A nanobody series against the SRCR domain of mouse SSC5D

A proline, set in a loop near the start of the target's chain, was the landmark of this site, with the nanobody's side chains gathered around its ring. The target was an SRCR domain from mouse SSC5D, a soluble scavenger receptor cysteine-rich protein. Every structure and binding outcome here came from computation, and none was measured.

The target's sequence: LRLVSGPHGCAGRLEVWHGGRWGTVCDDGWDLRDAAVACRELGCGGALAAPGGARFGPGEGPVWMDDVGCGGGEEALRDCPRSPWGRSNCDHTEDAGLVCT

The starting nanobody: QLQLVESGGGLVQPGGSLRLSCAASGFEFSTYFDAWVRQPHGKGLEYIATINSKGNDSYYSDSVKGRFTISRDNAKNTLYLQMNSLKPEDTAMYYCARLVIEDNDLTMYKGQGTQVTVSS

Modelled complex:
Amino acid sequence: LRLVSGPHGCAGRLEVWHGGRWGTVCDDGWDLRDAAVACRELGCGGALAAPGGARFGPGEGPVWMDDVGCGGGEEALRDCPRSPWGRSNCDHTEDAGLVCT
Amino acid sequence: QLQLVESGGGLVQPGGSLRLSCAASGFEFSTYFDAWVRQPHGKGLEYIATINSKGNDSYYSDSVKGRFTISRDNAKNTLYLQMNSLKPEDTAMYYCARLVIEDNDLTMYKGQGTQVTVSS
């Protein structure tokens, strides 16, 4: 995981490394439980916000994750329920963001 | 009413310095971060410096690290950006921004901007 185009290293657009490429996460179903898992995986503590609508600008490349449905206790975002990798009806105007503590 | 008003921009030669100010009014104290963002002509916004509400933790983009310093004066409700060793690529409209977290969402308040032009 990485955060890009944000105000600091623990806030920004969430990007996922999959299949040898960086891609984005769709904001469909993106909530604080999902954000908490991602913040913890990044070493950024807890989640303060899970903004959508490309709040930190649109990304590029594939939309790797969609309909992410973390319970909040997962150790990595990739362990959460989701649509199959790369299967999304979203474009980059719907990229998910992350704001950690 | 909530306002952020930037000032201090202008034309400078490469290697020069400017100090930008941002006066904030109408904001109630809450969880927030203040930032300077810039927008070169025809390009997107870039976060360049961020400071927490206490003023004791700051972050800089690699493009300005070591040259720019963000600070705040909470008694005057004012945010500052000291820009040293300016380069032509620093030419942009500079905005101060307040990032407020409420109801698990992020809201950005941004002023009208002050133009900085670095040209020989």

We will number residues straight along each chain, without an antibody scheme. At the outset, the binder's Tyr47, Thr50 and Leu99 surrounded that proline, Pro7, and its Tyr59 lay against the target's His8. The binder's CDR3 loop also covered a second patch, formed by the target's Leu32, Leu48, Arg55, Phe56 and Val99. Each round began from the best design so far, the template.

In the first round, the binder with lysine in place of Phe33 and glutamine in place of Asp105 was predicted to underperform the template. Phe33 had grazed the target's His8, and Asp105 had formed a salt bridge with its Arg55. The variant could not be placed reliably. Losing the charge pair was a plausible cause, but the lysine may have contributed.

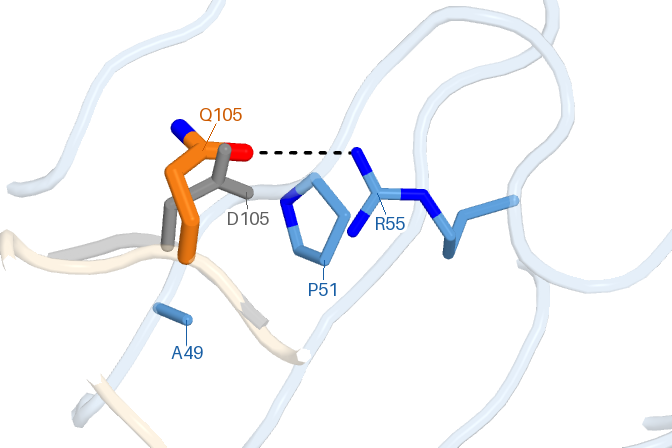
Glutamine in place of Asp105, with the old side chain gray, the new one orange, and the target's Ala49, Pro51 and Arg55 blue. Each close-up shows one of several predicted models, with close polar atoms joined by dashes; the description keeps to bonds found in a majority of the models.

What glutamate in place of Asp103 and isoleucine in place of Asn104 produced was weaker predicted binding. Asp103 had made no lasting contact, while Asn104 had rested on Leu32, in a helix of the target. With no trustworthy model of the new complex, neither change could be singled out.

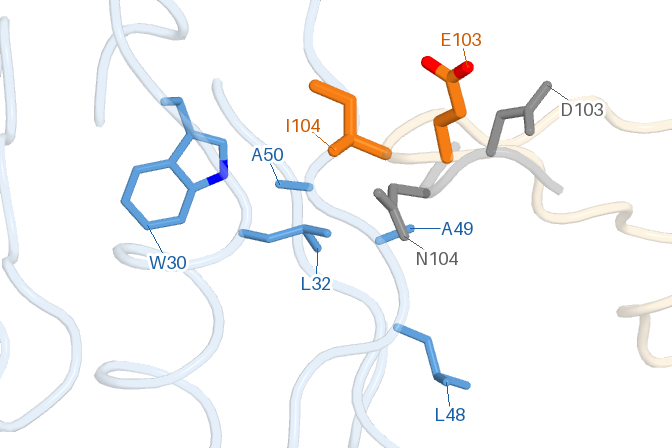
Isoleucine in place of Asn104 and glutamate in place of Asp103, near the target's Trp30, Leu32 and Leu48.

When arginine in place of Tyr59 and asparagine in place of Asp105 were introduced, modelled binding declined. The old residues had met the target's His8 and Arg55, respectively, and where the new ones sat was uncertain. Asparagine keeps aspartate's shape without its charge, so the salt bridge may have mattered, although the tyrosine ring went at the same time.

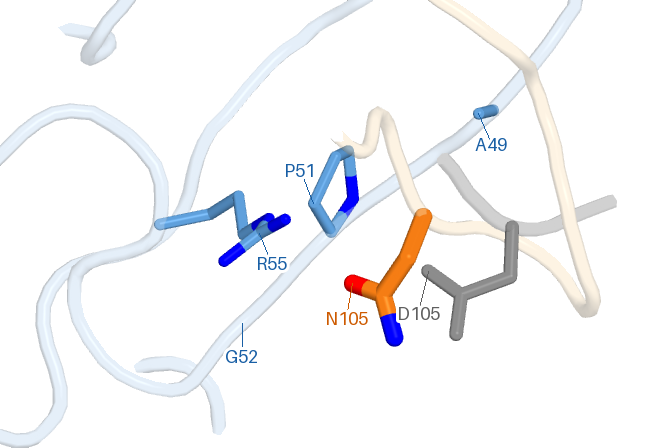
Asparagine in place of Asp105, beside the target's Pro51, Gly52 and Arg55.

With glutamate in place of Tyr59, computed affinity fell relative to the template. No dependable binding arrangement emerged. A flat aromatic ring can lie broadly against a histidine, and a flexible acid was probably a poorer partner for the target's His8.

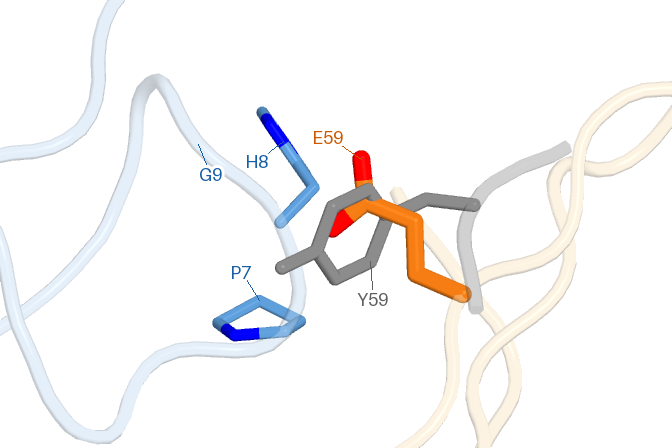
Glutamate in place of Tyr59, by the target's Pro7, His8 and Gly9.

The binder with tryptophan in place of Asp105 fell far short of the template in the predictions. Its position on the target was unresolved. This lone change removed the negative charge that had paired with the target's Arg55 and added a bulky ring, so lost attraction, crowding or both could have been responsible.

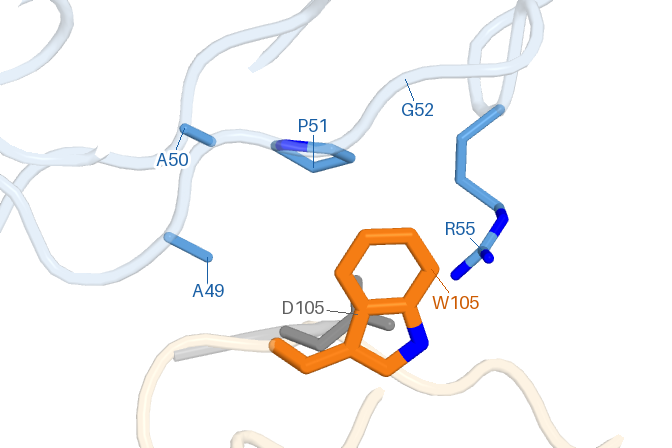
Tryptophan in place of Asp105, with the target's Ala49 through Gly52 and Arg55.

What aspartate in place of Leu106 produced was much weaker predicted binding. The leucine's side chain had nestled against the target's Phe56 and Val99, while its backbone hydrogen-bonded to Arg55. The variant had no convincing fit. Aspartate offers the same backbone, so the likelier trouble was a charge, costly to strip of water, facing a greasy surface.

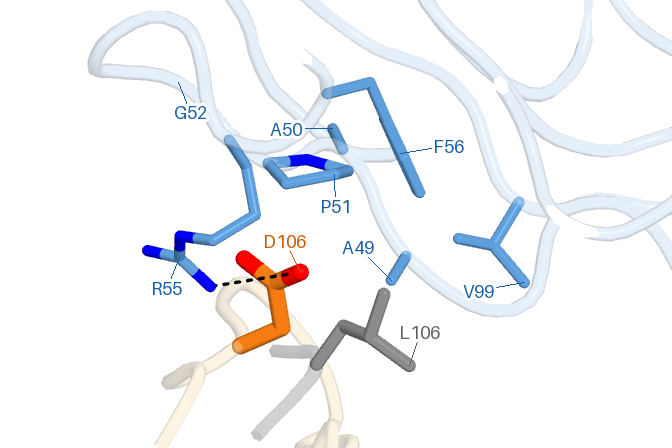
Aspartate in place of Leu106, near the target's Arg55, Phe56 and Val99.

When alanine in place of Tyr59 and arginine in place of Leu99 went into the template, expected binding dropped steeply. Tyr59 had covered the target's His8 and Leu99 its Pro7, so both changes affected the grip on one loop. The new complex was too uncertain to read, but removing a ring and bringing a long, charged chain toward the proline could each have hurt.

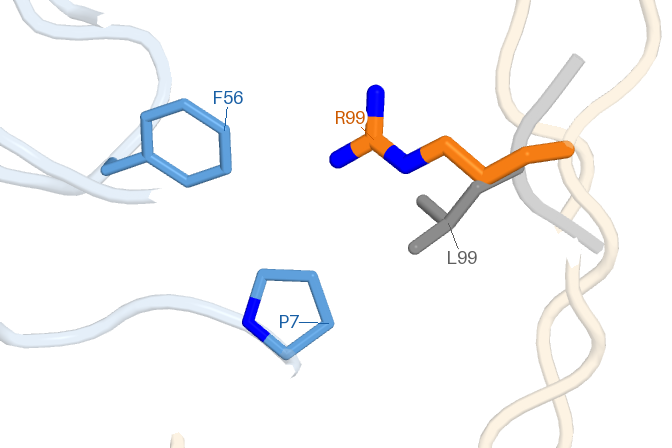
Arginine in place of Leu99, with the variant laid onto the earlier design's pose, near the target's Pro7 and Phe56.

For glutamine in place of Tyr59, affinity declined in silico. Again the binder could not be positioned with confidence. Since a neutral amide had now fared poorly, as glutamate had, the missing ring against the target's His8 seemed a better explanation than charge alone. The starting design remained the template.

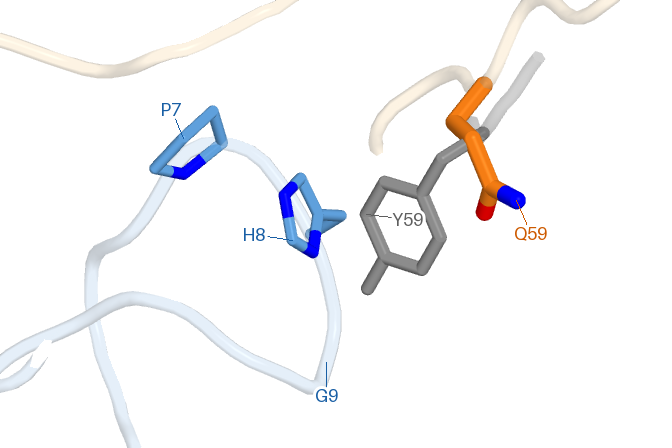
Glutamine in place of Tyr59, beside the target's Pro7, His8 and Gly9.

The binder with serine in place of Thr50 and arginine in place of Asp57 was predicted to outbind the template by a wide margin. Serine, a methyl group smaller, still touched the target's Pro7 and hydrogen-bonded to its backbone. Position 57 had no stable contact before or after its charge was reversed, while the binder's Tyr47 newly reached the target's Ser5. These small differences hardly explained so large a gain, and neither change could take sole credit. Both were carried forward.

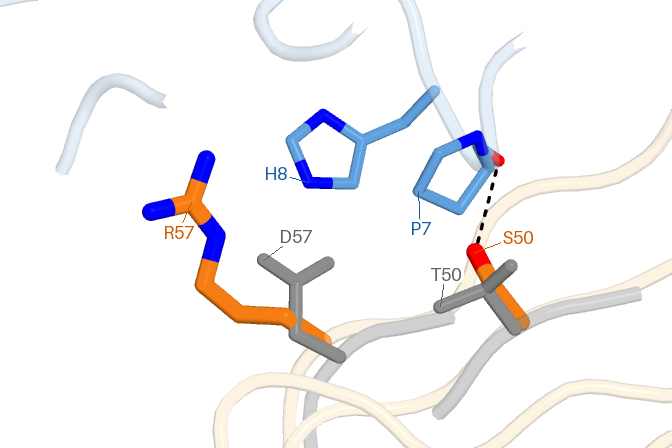
Serine in place of Thr50 and arginine in place of Asp57, with the target's Pro7 and His8.

What tyrosine in place of Phe33 produced was essentially unaltered predicted binding. In this template, Phe33 leaned on the target's His8, and tyrosine did likewise, though the binder's Tyr47 lost touch with the target's Ser5. The added hydroxyl apparently offered little, and phenylalanine stayed.

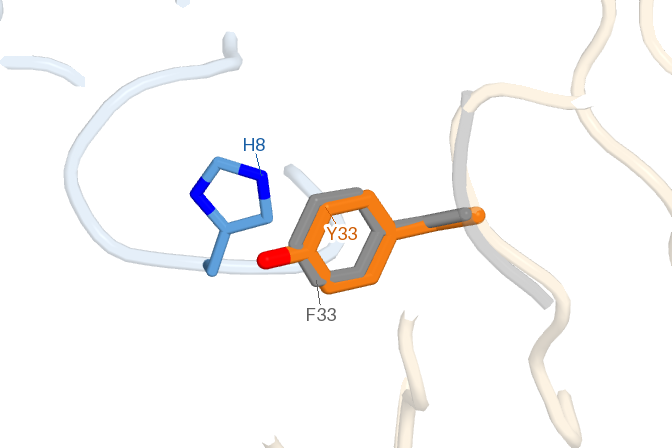
Tyrosine in place of Phe33, next to the target's His8.

When isoleucine in place of Met108 was introduced, modelled binding improved. Methionine had found no steady partner, whereas isoleucine settled against the target's Phe56, and the binder's Leu106 gained contact with the target's Pro51. A compact, branched side chain is less floppy than methionine and may have fitted this hydrophobic patch more snugly. It joined the template.

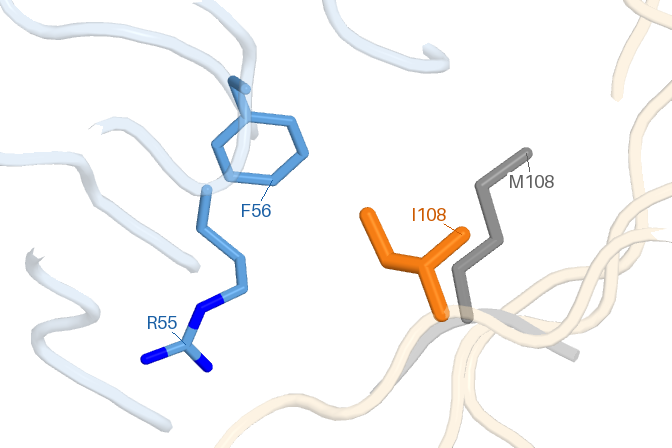
Isoleucine in place of Met108, by the target's Arg55 and Phe56.

With isoleucine in place of Ser58, computed affinity improved over the template. Neither residue engaged the target consistently, but the binder's neighbouring Arg57 gained a hydrogen bond to the backbone of the target's Thr101. The effect therefore looked indirect: isoleucine favors an extended backbone and perhaps helped orient the arginine. This change was kept.

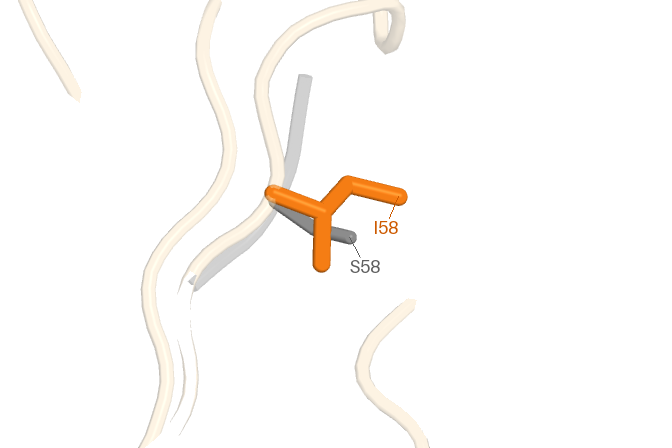
Isoleucine in place of Ser58, with no target residue close enough to be drawn.

The binder with asparagine in place of Ile101 was predicted to underperform the template badly. Ile101, which had begun against the target's Leu48, by now rested on its Val99. The variant gave no reliable complex, but a polar amide would presumably have been poor company for that nonpolar strand residue.

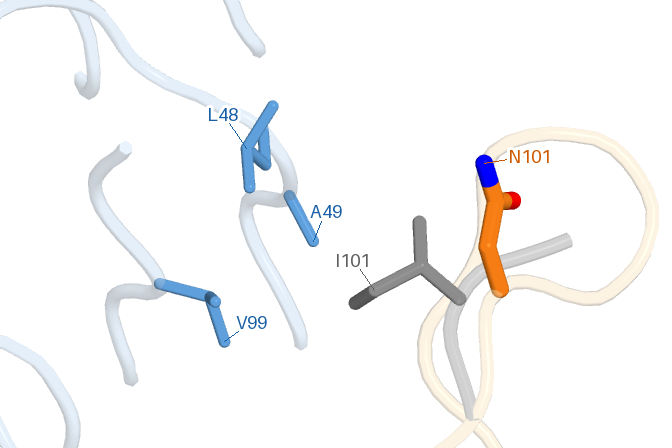
Asparagine in place of Ile101, near the target's Leu48, Ala49 and Val99.

What aspartate in place of Ile108 produced was far weaker modelled binding. Isoleucine had been lying against the target's Arg55 and Phe56, and aspartate held neither, despite the arginine's opposite charge. Elsewhere, the binder's Tyr32 and Tyr47 parted from the target's Ala11 and Ser5, and its Asn104 lost a hydrogen bond to the target's Leu48 backbone. Position 108 seemed to reward nonpolar fit, and isoleucine stayed.

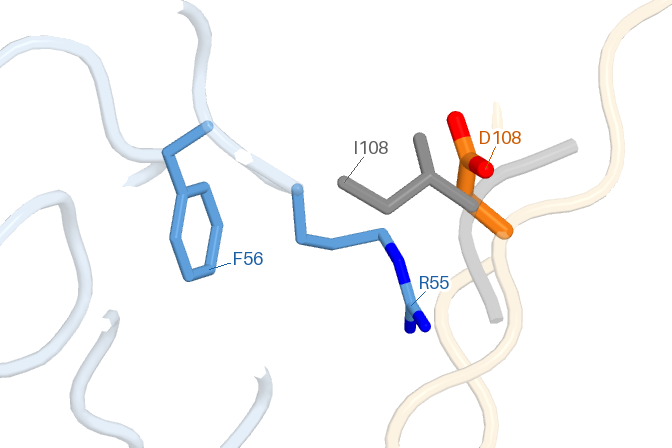
Aspartate in place of Ile108, with the target's Arg55 and Phe56.

When threonine in place of Tyr59 was introduced, predicted binding declined sharply. The short side chain did not maintain contact with the target's His8, and the binder's Asn104 again lost its bond to the target's backbone. Threonine has a hydroxyl but lacks tyrosine's reach and flat face, which pointed once more to the ring.

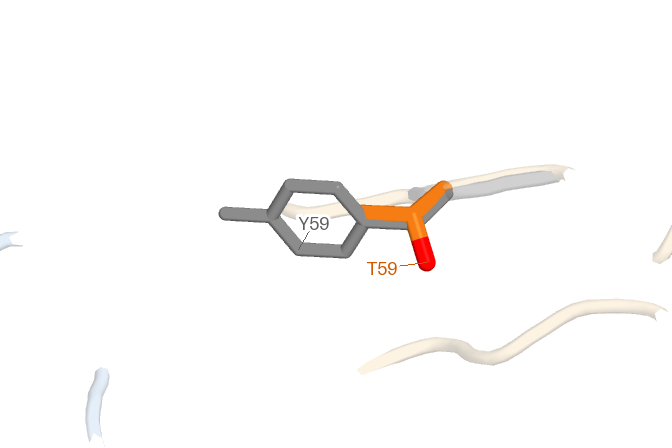
Threonine in place of Tyr59, with the old binder laid onto the new pose and no target residue near enough to be drawn.

For tyrosine in place of Asn104, affinity in silico was on par with the template. Tyrosine kept the contact with the target's Leu32 and traded the hydrogen bond to its Leu48 backbone for packing against that leucine, which the binder's Ile101 now touched too. Gains and losses may have cancelled, and asparagine was retained.

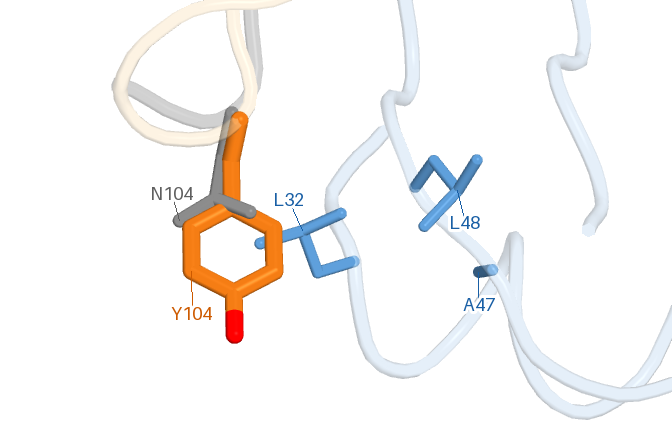
Tyrosine in place of Asn104, beside the target's Leu32, Ala47 and Leu48.

The best design overall thus carried serine in place of Thr50, arginine in place of Asp57, and isoleucine in place of both Ser58 and Met108. It was predicted to bind far better than the start, with a confidently modelled interface.

Its sequence: QLQLVESGGGLVQPGGSLRLSCAASGFEFSTYFDAWVRQPHGKGLEYIASINSKGNRIYYSDSVKGRFTISRDNAKNTLYLQMNSLKPEDTAMYYCARLVIEDNDLTIYKGQGTQVTVSS

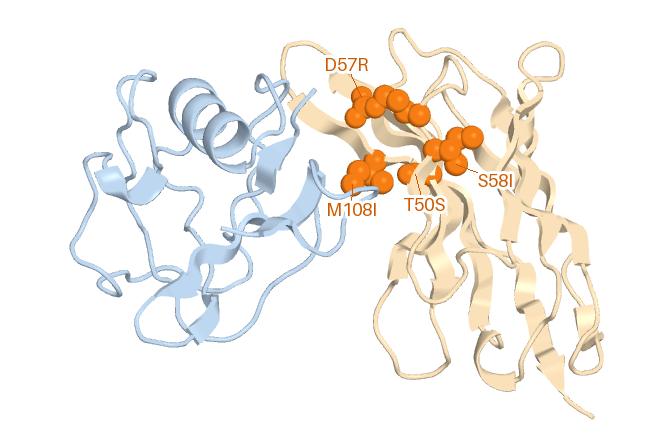
The whole final complex, with the target pale blue, the binder pale orange, and side chains that differ from the start as orange spheres.

So what did this target want from a binder? Around its proline loop, the predictions favored aromatic rings at binder positions 33 and 59 against the target's His8, with Tyr47, Leu99 and a small hydroxyl residue at 50 enclosing its Pro7. The binder's Tyr32 also hydrogen-bonded to the target's His8 and Cys100 backbone, although, like Tyr47, it was never varied. Nearby, they favored the binder's Ser50 and Arg57 as a pair, supported by Ile58.

On the second patch, the predictions favored branched hydrophobic side chains at binder positions 101, 106 and 108, covering the target's Val99 and Phe56, and aspartate at 105 opposite its Arg55. There was some latitude, since position 104 accepted asparagine or tyrosine, and 33 phenylalanine or tyrosine. What they argued against was removing the ring at 59, replacing the acid at 105 with bulk, or putting polar or charged side chains where the binder met the target's hydrophobic surface.